# Substitutions in a nanobody modelled against FliW

A helical glutamate stood out in the binding site on the flagellar assembly factor FliW from Rhodospirillales: tyrosine, arginine and tryptophan from the nanobody's framework gathered around it, while CDR2 and CDR3 covered largely nonpolar surface. Every structure and effect on binding reported here came from computation, not experiment.

Target sequence: MNAFSQAVYSEEPSILVGMANSSSMTGDADLVTVESRFGVFEFDRNLCITMPKGLLGFSDYRDFGITAIPNEKLAPLLLLQSIETAELTFVVRPYDASMKLIEEQDIAAAFDTLSIDPKGGATLLLTTFHRTPEGLKQSVNLRAPLLIDSASRQAWQHIFRNDRYDVRHML

Starting nanobody: QVQLQESGGGLVQPGGSLRLSCAASGSISSINSAGWYRQAPGKQREPVAISLIDRFLIYAEPVKGRFTISRDNAQNKVYLQMNSLKPEDTAVYYCWLLDSSTWDVSWGQGTQVTVSS

This is the structural model for those sequences.
């Protein structure tokens, strides 16, 4: 049983993924509908994220939308949904350096390697749910965060080569 | 320890506009992500707009092009500009935020928005 499927139940709101600014004024939408196990989502391709290398183990899938989970208990978690196949969905959590789980210099070096301007960079952590006697617990993958360049709307799963970062860091 | 207070709701005619504000107080360090949910009568609370790390704005499809989320990080405030309002936008609107230091999500108490002729 997939731990994720037990944690994320929703009535299926449509959520459009977009970047900041007045992008809502364009009117040049290129919509794609995805009927996933988490709901029916409609994405504007112009606002989706391209992952040129995909995710580890899923390199053939490169185009993703980001959408909210309509369960308030799961904020601030988001879905990273393939717009190429409905079966490929990940849960992600926003990361900020003040959370102090990844060394600031390691994030900065990764941005530099990927030519991401830090002012326009974002970090998301892949998140997994675990059923425990105390209820659902979350872990995040600190070893391989998603690094997003808002200017190009591209993202990469960056793998840290040192051993200080766990793939299953319990929250 | 962080308290959120929404304001700016009220009664408005279809086609009208409202601007919701959400002010954070208490021991907040900084806002990582923030957003708005709404709950219409008889429905579950649903996401409306999210400002992800001040880089990505995520909107629910029914509000795309009509609502704009923004924020003022220096004052720890989050806004929702709502234009071209429709009766189906009638709901209690709740703000939330993720505190960068604590990983805690805080919720406001909600503000009523009613769109009717």

Numbering runs sequentially along each chain, not by an antibody scheme. Each candidate carried one substitution in the running best, initially the starting nanobody.

1. N32R replaced a CDR1 asparagine that lay against target D96 and M99. The predicted outcome for binding was an improvement, and the candidate became the running best. In a shifted pose, R32 formed a salt bridge with target D96 and a hydrogen bond to the Y95 backbone. Pairing a long, positive side chain with the acidic loop residue probably helped.

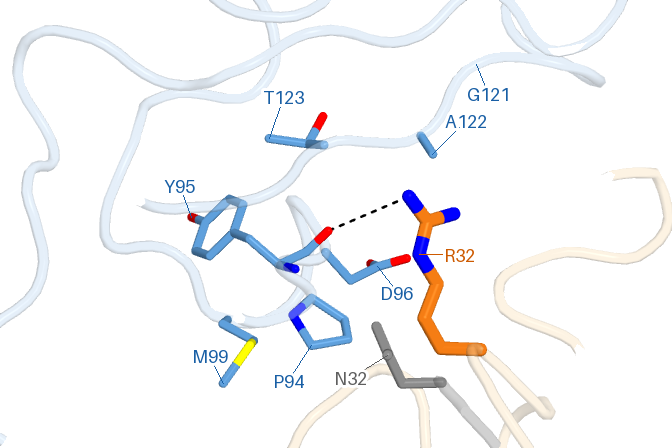
N32R, with the old side chain gray, the new one orange and target residues, including Y95, D96 and M99, blue. Throughout, dashed lines are the polar contacts of just the one model drawn; a bond that most other predictions lack is treated as absent in the text.

2. F56D put aspartate in place of a CDR2 phenylalanine that contacted target I49, I66, I148 and S150. Modelled in complex, the variant seemed a far weaker binder and was discarded. No reliable pose emerged, plausibly because a charge was poorly suited to this cluster of isoleucines.

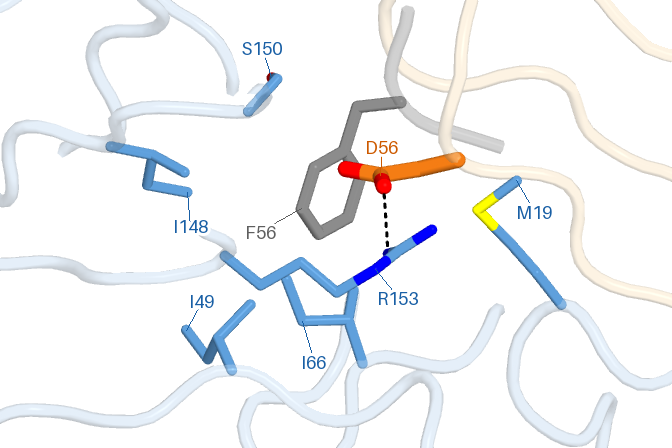
F56D beside target I49, I66 and I148.

3. F56W enlarged the same ring, which rested on target I49, I66, I148 and S150. The substitution was predicted to reduce affinity and was not retained. The pose moved: tryptophan kept target I66 and I148 and reached A7, V8, Y9, A122 and L124, while binder L52 lost target L124 and binder I53 lost G120 and A122. The larger ring may have displaced its neighbours.

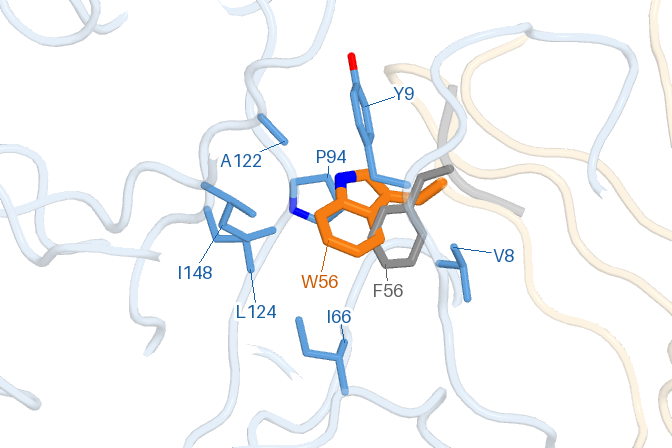
F56W near target V8, Y9, I66 and L124, with the old binder laid onto the new pose.

4. F56V offered a small, branched side chain to the target isoleucines that phenylalanine had covered. The computed outcome was a steep decline in binding, leaving the running best unchanged. The complex could not be modelled with confidence. Valine presumably lacked the reach to span the patch.

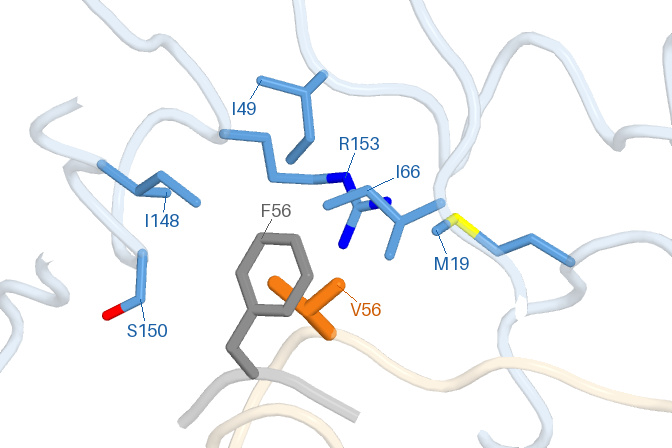
F56V with target I49, I66 and I148.

5. F56Y added a hydroxyl to the ring lying among those isoleucines and target S150. The modelled variant appeared to bind far more weakly, so F56 stayed. Without a dependable pose the cause was uncertain, but the hydroxyl may have lacked room or a hydrogen-bonding partner.

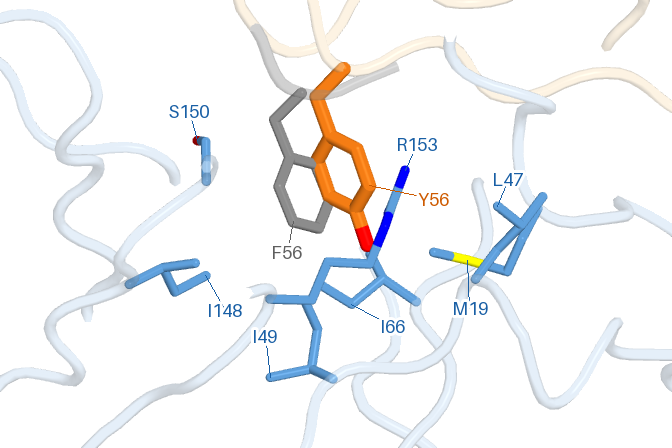
F56Y among target I49, I66, I148 and S150.

6. L52N exchanged a CDR2 leucine, in contact with target P94 and L124, for a polar residue of similar size. Predicted affinity fell sharply, and the candidate was dropped. No convincing pose was found. An amide gives up hydrogen bonds to water on burial, and this nonpolar surface probably offered nothing in return.

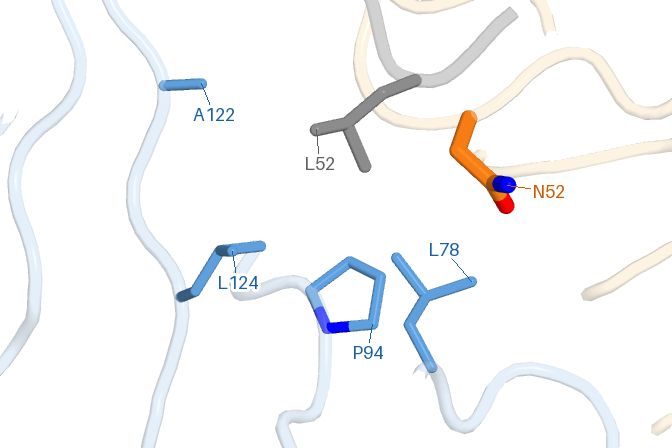
L52N near target L78, P94 and L124.

7. S100D altered a CDR3 serine that touched target D96 and shared a backbone hydrogen bond with S98. The predicted outcome was essentially no change in binding, and serine was kept. In a shifted pose, aspartate hydrogen-bonded to target S98 and touched M99, while binder W107 lost target E72. Gains and losses may have cancelled.

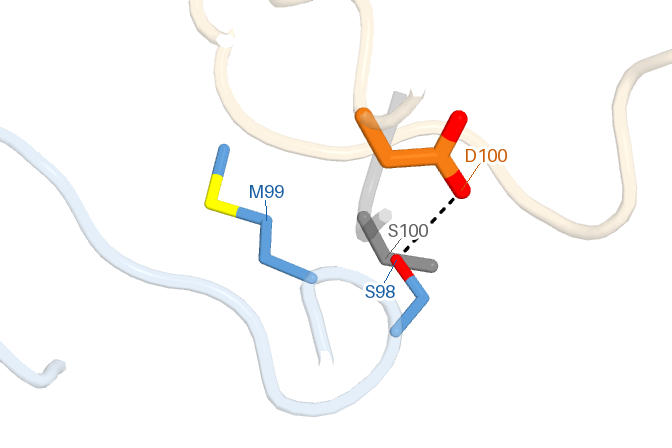
S100D beside target S98 and M99, with the old binder laid onto the new pose.

8. S100N placed a neutral amide at the same position, next to target D96 and S98. The variant was modelled as a much weaker binder and was set aside. It yielded no trustworthy pose, so contacts could not explain why asparagine fared so differently from aspartate.

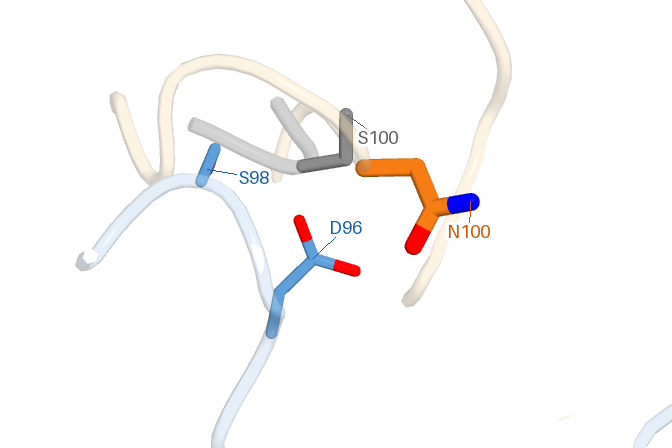
S100N beside target D96 and S98.

9. S101L replaced a CDR3 serine that only grazed target S98 and M99. The substitution lowered predicted affinity and was not carried forward. Leucine merely brushed target S98, and binder W103 lost its backbone hydrogen bond with target R93. The added bulk may have disturbed the loop without finding a surface to cover.

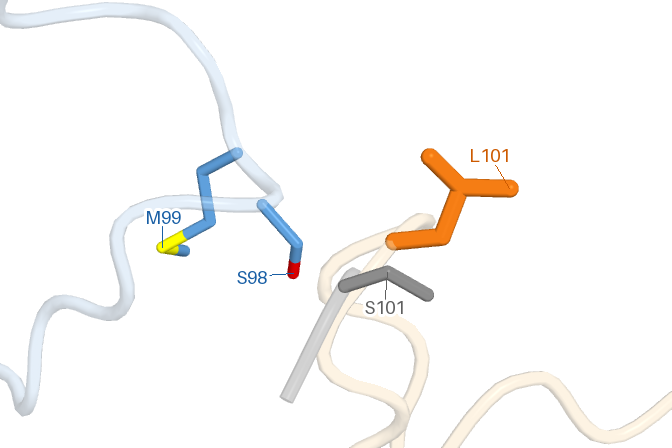
S101L near target S98 and M99.

10. L52I moved the branch point of the side chain that met target P94 and L124. The computed outcome was a large improvement in binding, and I52 joined R32 in the running best. Isoleucine settled against target L78, while binder S33 gained contact with target P94 and binder L98 with target M99. Since both isomers are nonpolar, a better fit of shape was the likely reason.

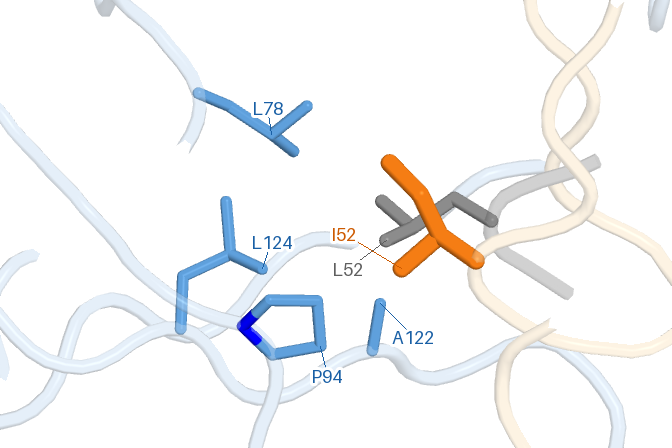
L52I with target L78, P94 and L124.

11. I50L made the reverse exchange at a CDR2 residue in marginal contact with target A68 and L78. In the model the variant seemed a far weaker binder, and I50 was retained. Leucine scarcely reached target A68, the pose shifted, and contacts rearranged at binder S33, I52 and I53. I50 may therefore have served mainly to position its neighbours.

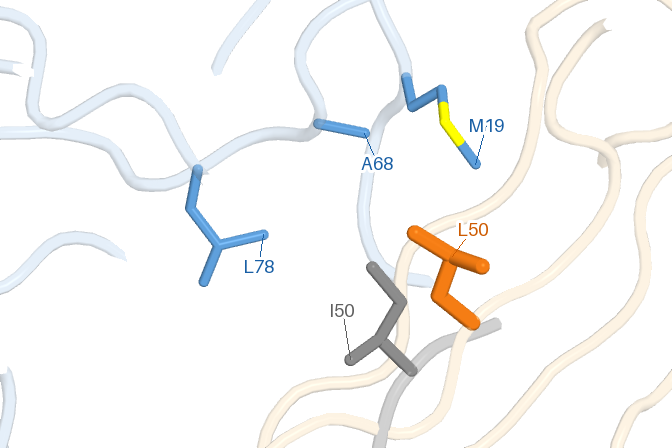
I50L near target M19, A68 and L78.

12. L98I changed a CDR3 leucine seated against target P76, P94 and M99. It was predicted to reduce affinity greatly and was discarded. No pose could be assigned with confidence. Branching next to the backbone may have fitted poorly beside the target's prolines.

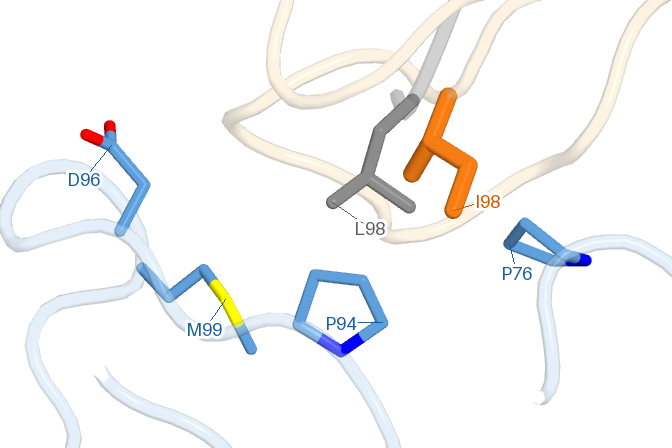
L98I among target P76, P94 and M99.

13. I53Y introduced a large ring where a CDR2 isoleucine lay along target G120, G121 and A122. The predicted outcome was a large decline in binding, so the running best stood. Tyrosine kept only target A122. It may have been too bulky here, although the contacts alone did not account for so large an effect.

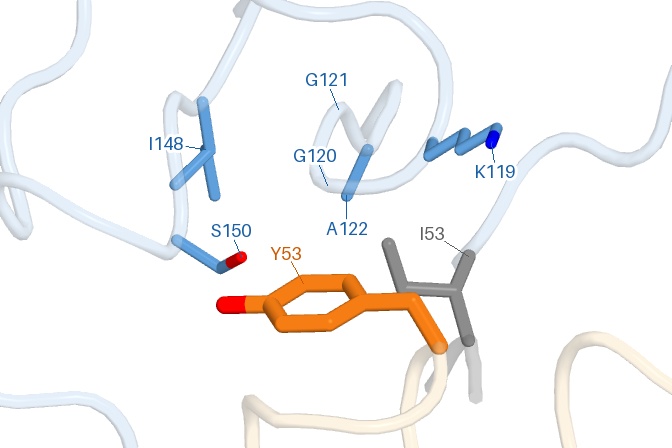
I53Y beside target G120, G121 and A122.

14. I53T put a smaller, more polar residue against that same target stretch, G120 to A122. The modelled variant appeared to bind more strongly and became the running best. Threonine also kept only target A122, but binder R32 gained contacts with target P94 and Y95 and a hydrogen bond to S98. Binder E61 no longer lay close to the like-charged target E42. The benefit was thus probably indirect.

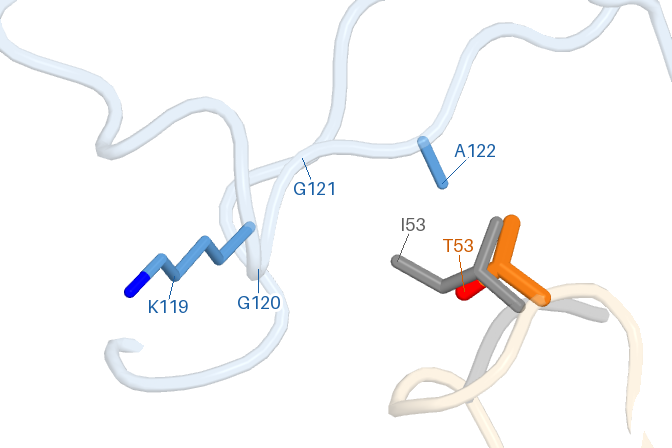
I53T with target K119, G120, G121 and A122.

15. I58P replaced a CDR2 isoleucine that rested on target M19. The substitution strongly reduced predicted affinity and was not kept. Proline touched target I66 in a shifted pose, and binder K64 lost both its salt bridge with target D44 and its contact with L47. Proline, being rigid and lacking a backbone NH, may have distorted this segment.

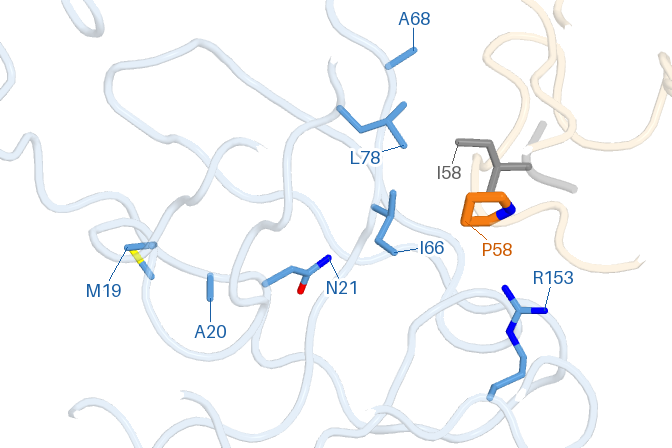
I58P near target M19 and I66.

The best design overall combined N32R, L52I and I53T. Its interface was modelled with confidence, and its predicted binding was far better than that of the starting nanobody.

Final nanobody: QVQLQESGGGLVQPGGSLRLSCAASGSISSIRSAGWYRQAPGKQREPVAISITDRFLIYAEPVKGRFTISRDNAQNKVYLQMNSLKPEDTAVYYCWLLDSSTWDVSWGQGTQVTVSS

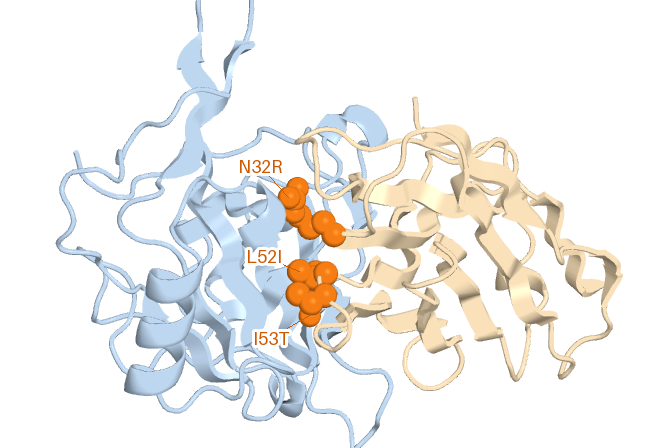
The final complex, with the target pale blue, the binder pale orange and the side chains from N32R, L52I and I53T as orange spheres.

The predictions favored closely fitted nonpolar side chains over FliW's hydrophobic surface: phenylalanine at binder position 56 against target I66 and I148, isoleucine at 52 against L78 and P94, leucine at 98 against P76, and isoleucines at 50 and 58. They also favored arginine at 32, paired with target D96, and a compact threonine at 53 beside target A122. Serine or aspartate served at 100, and serine was preferred to leucine at 101.

Other contacts were present but untested: binder Y37, R45 and W107 around the helical glutamate, target E72; binder W103 against target R93, M99 and nearby leucines; and binder K64 with target D44. The predictions disfavored polarity or a change of size at 56, asparagine at 52 or 100, a large ring at 53 and proline at 58. Even leucine and isoleucine were not interchangeable, and the preferred isomer depended on the position.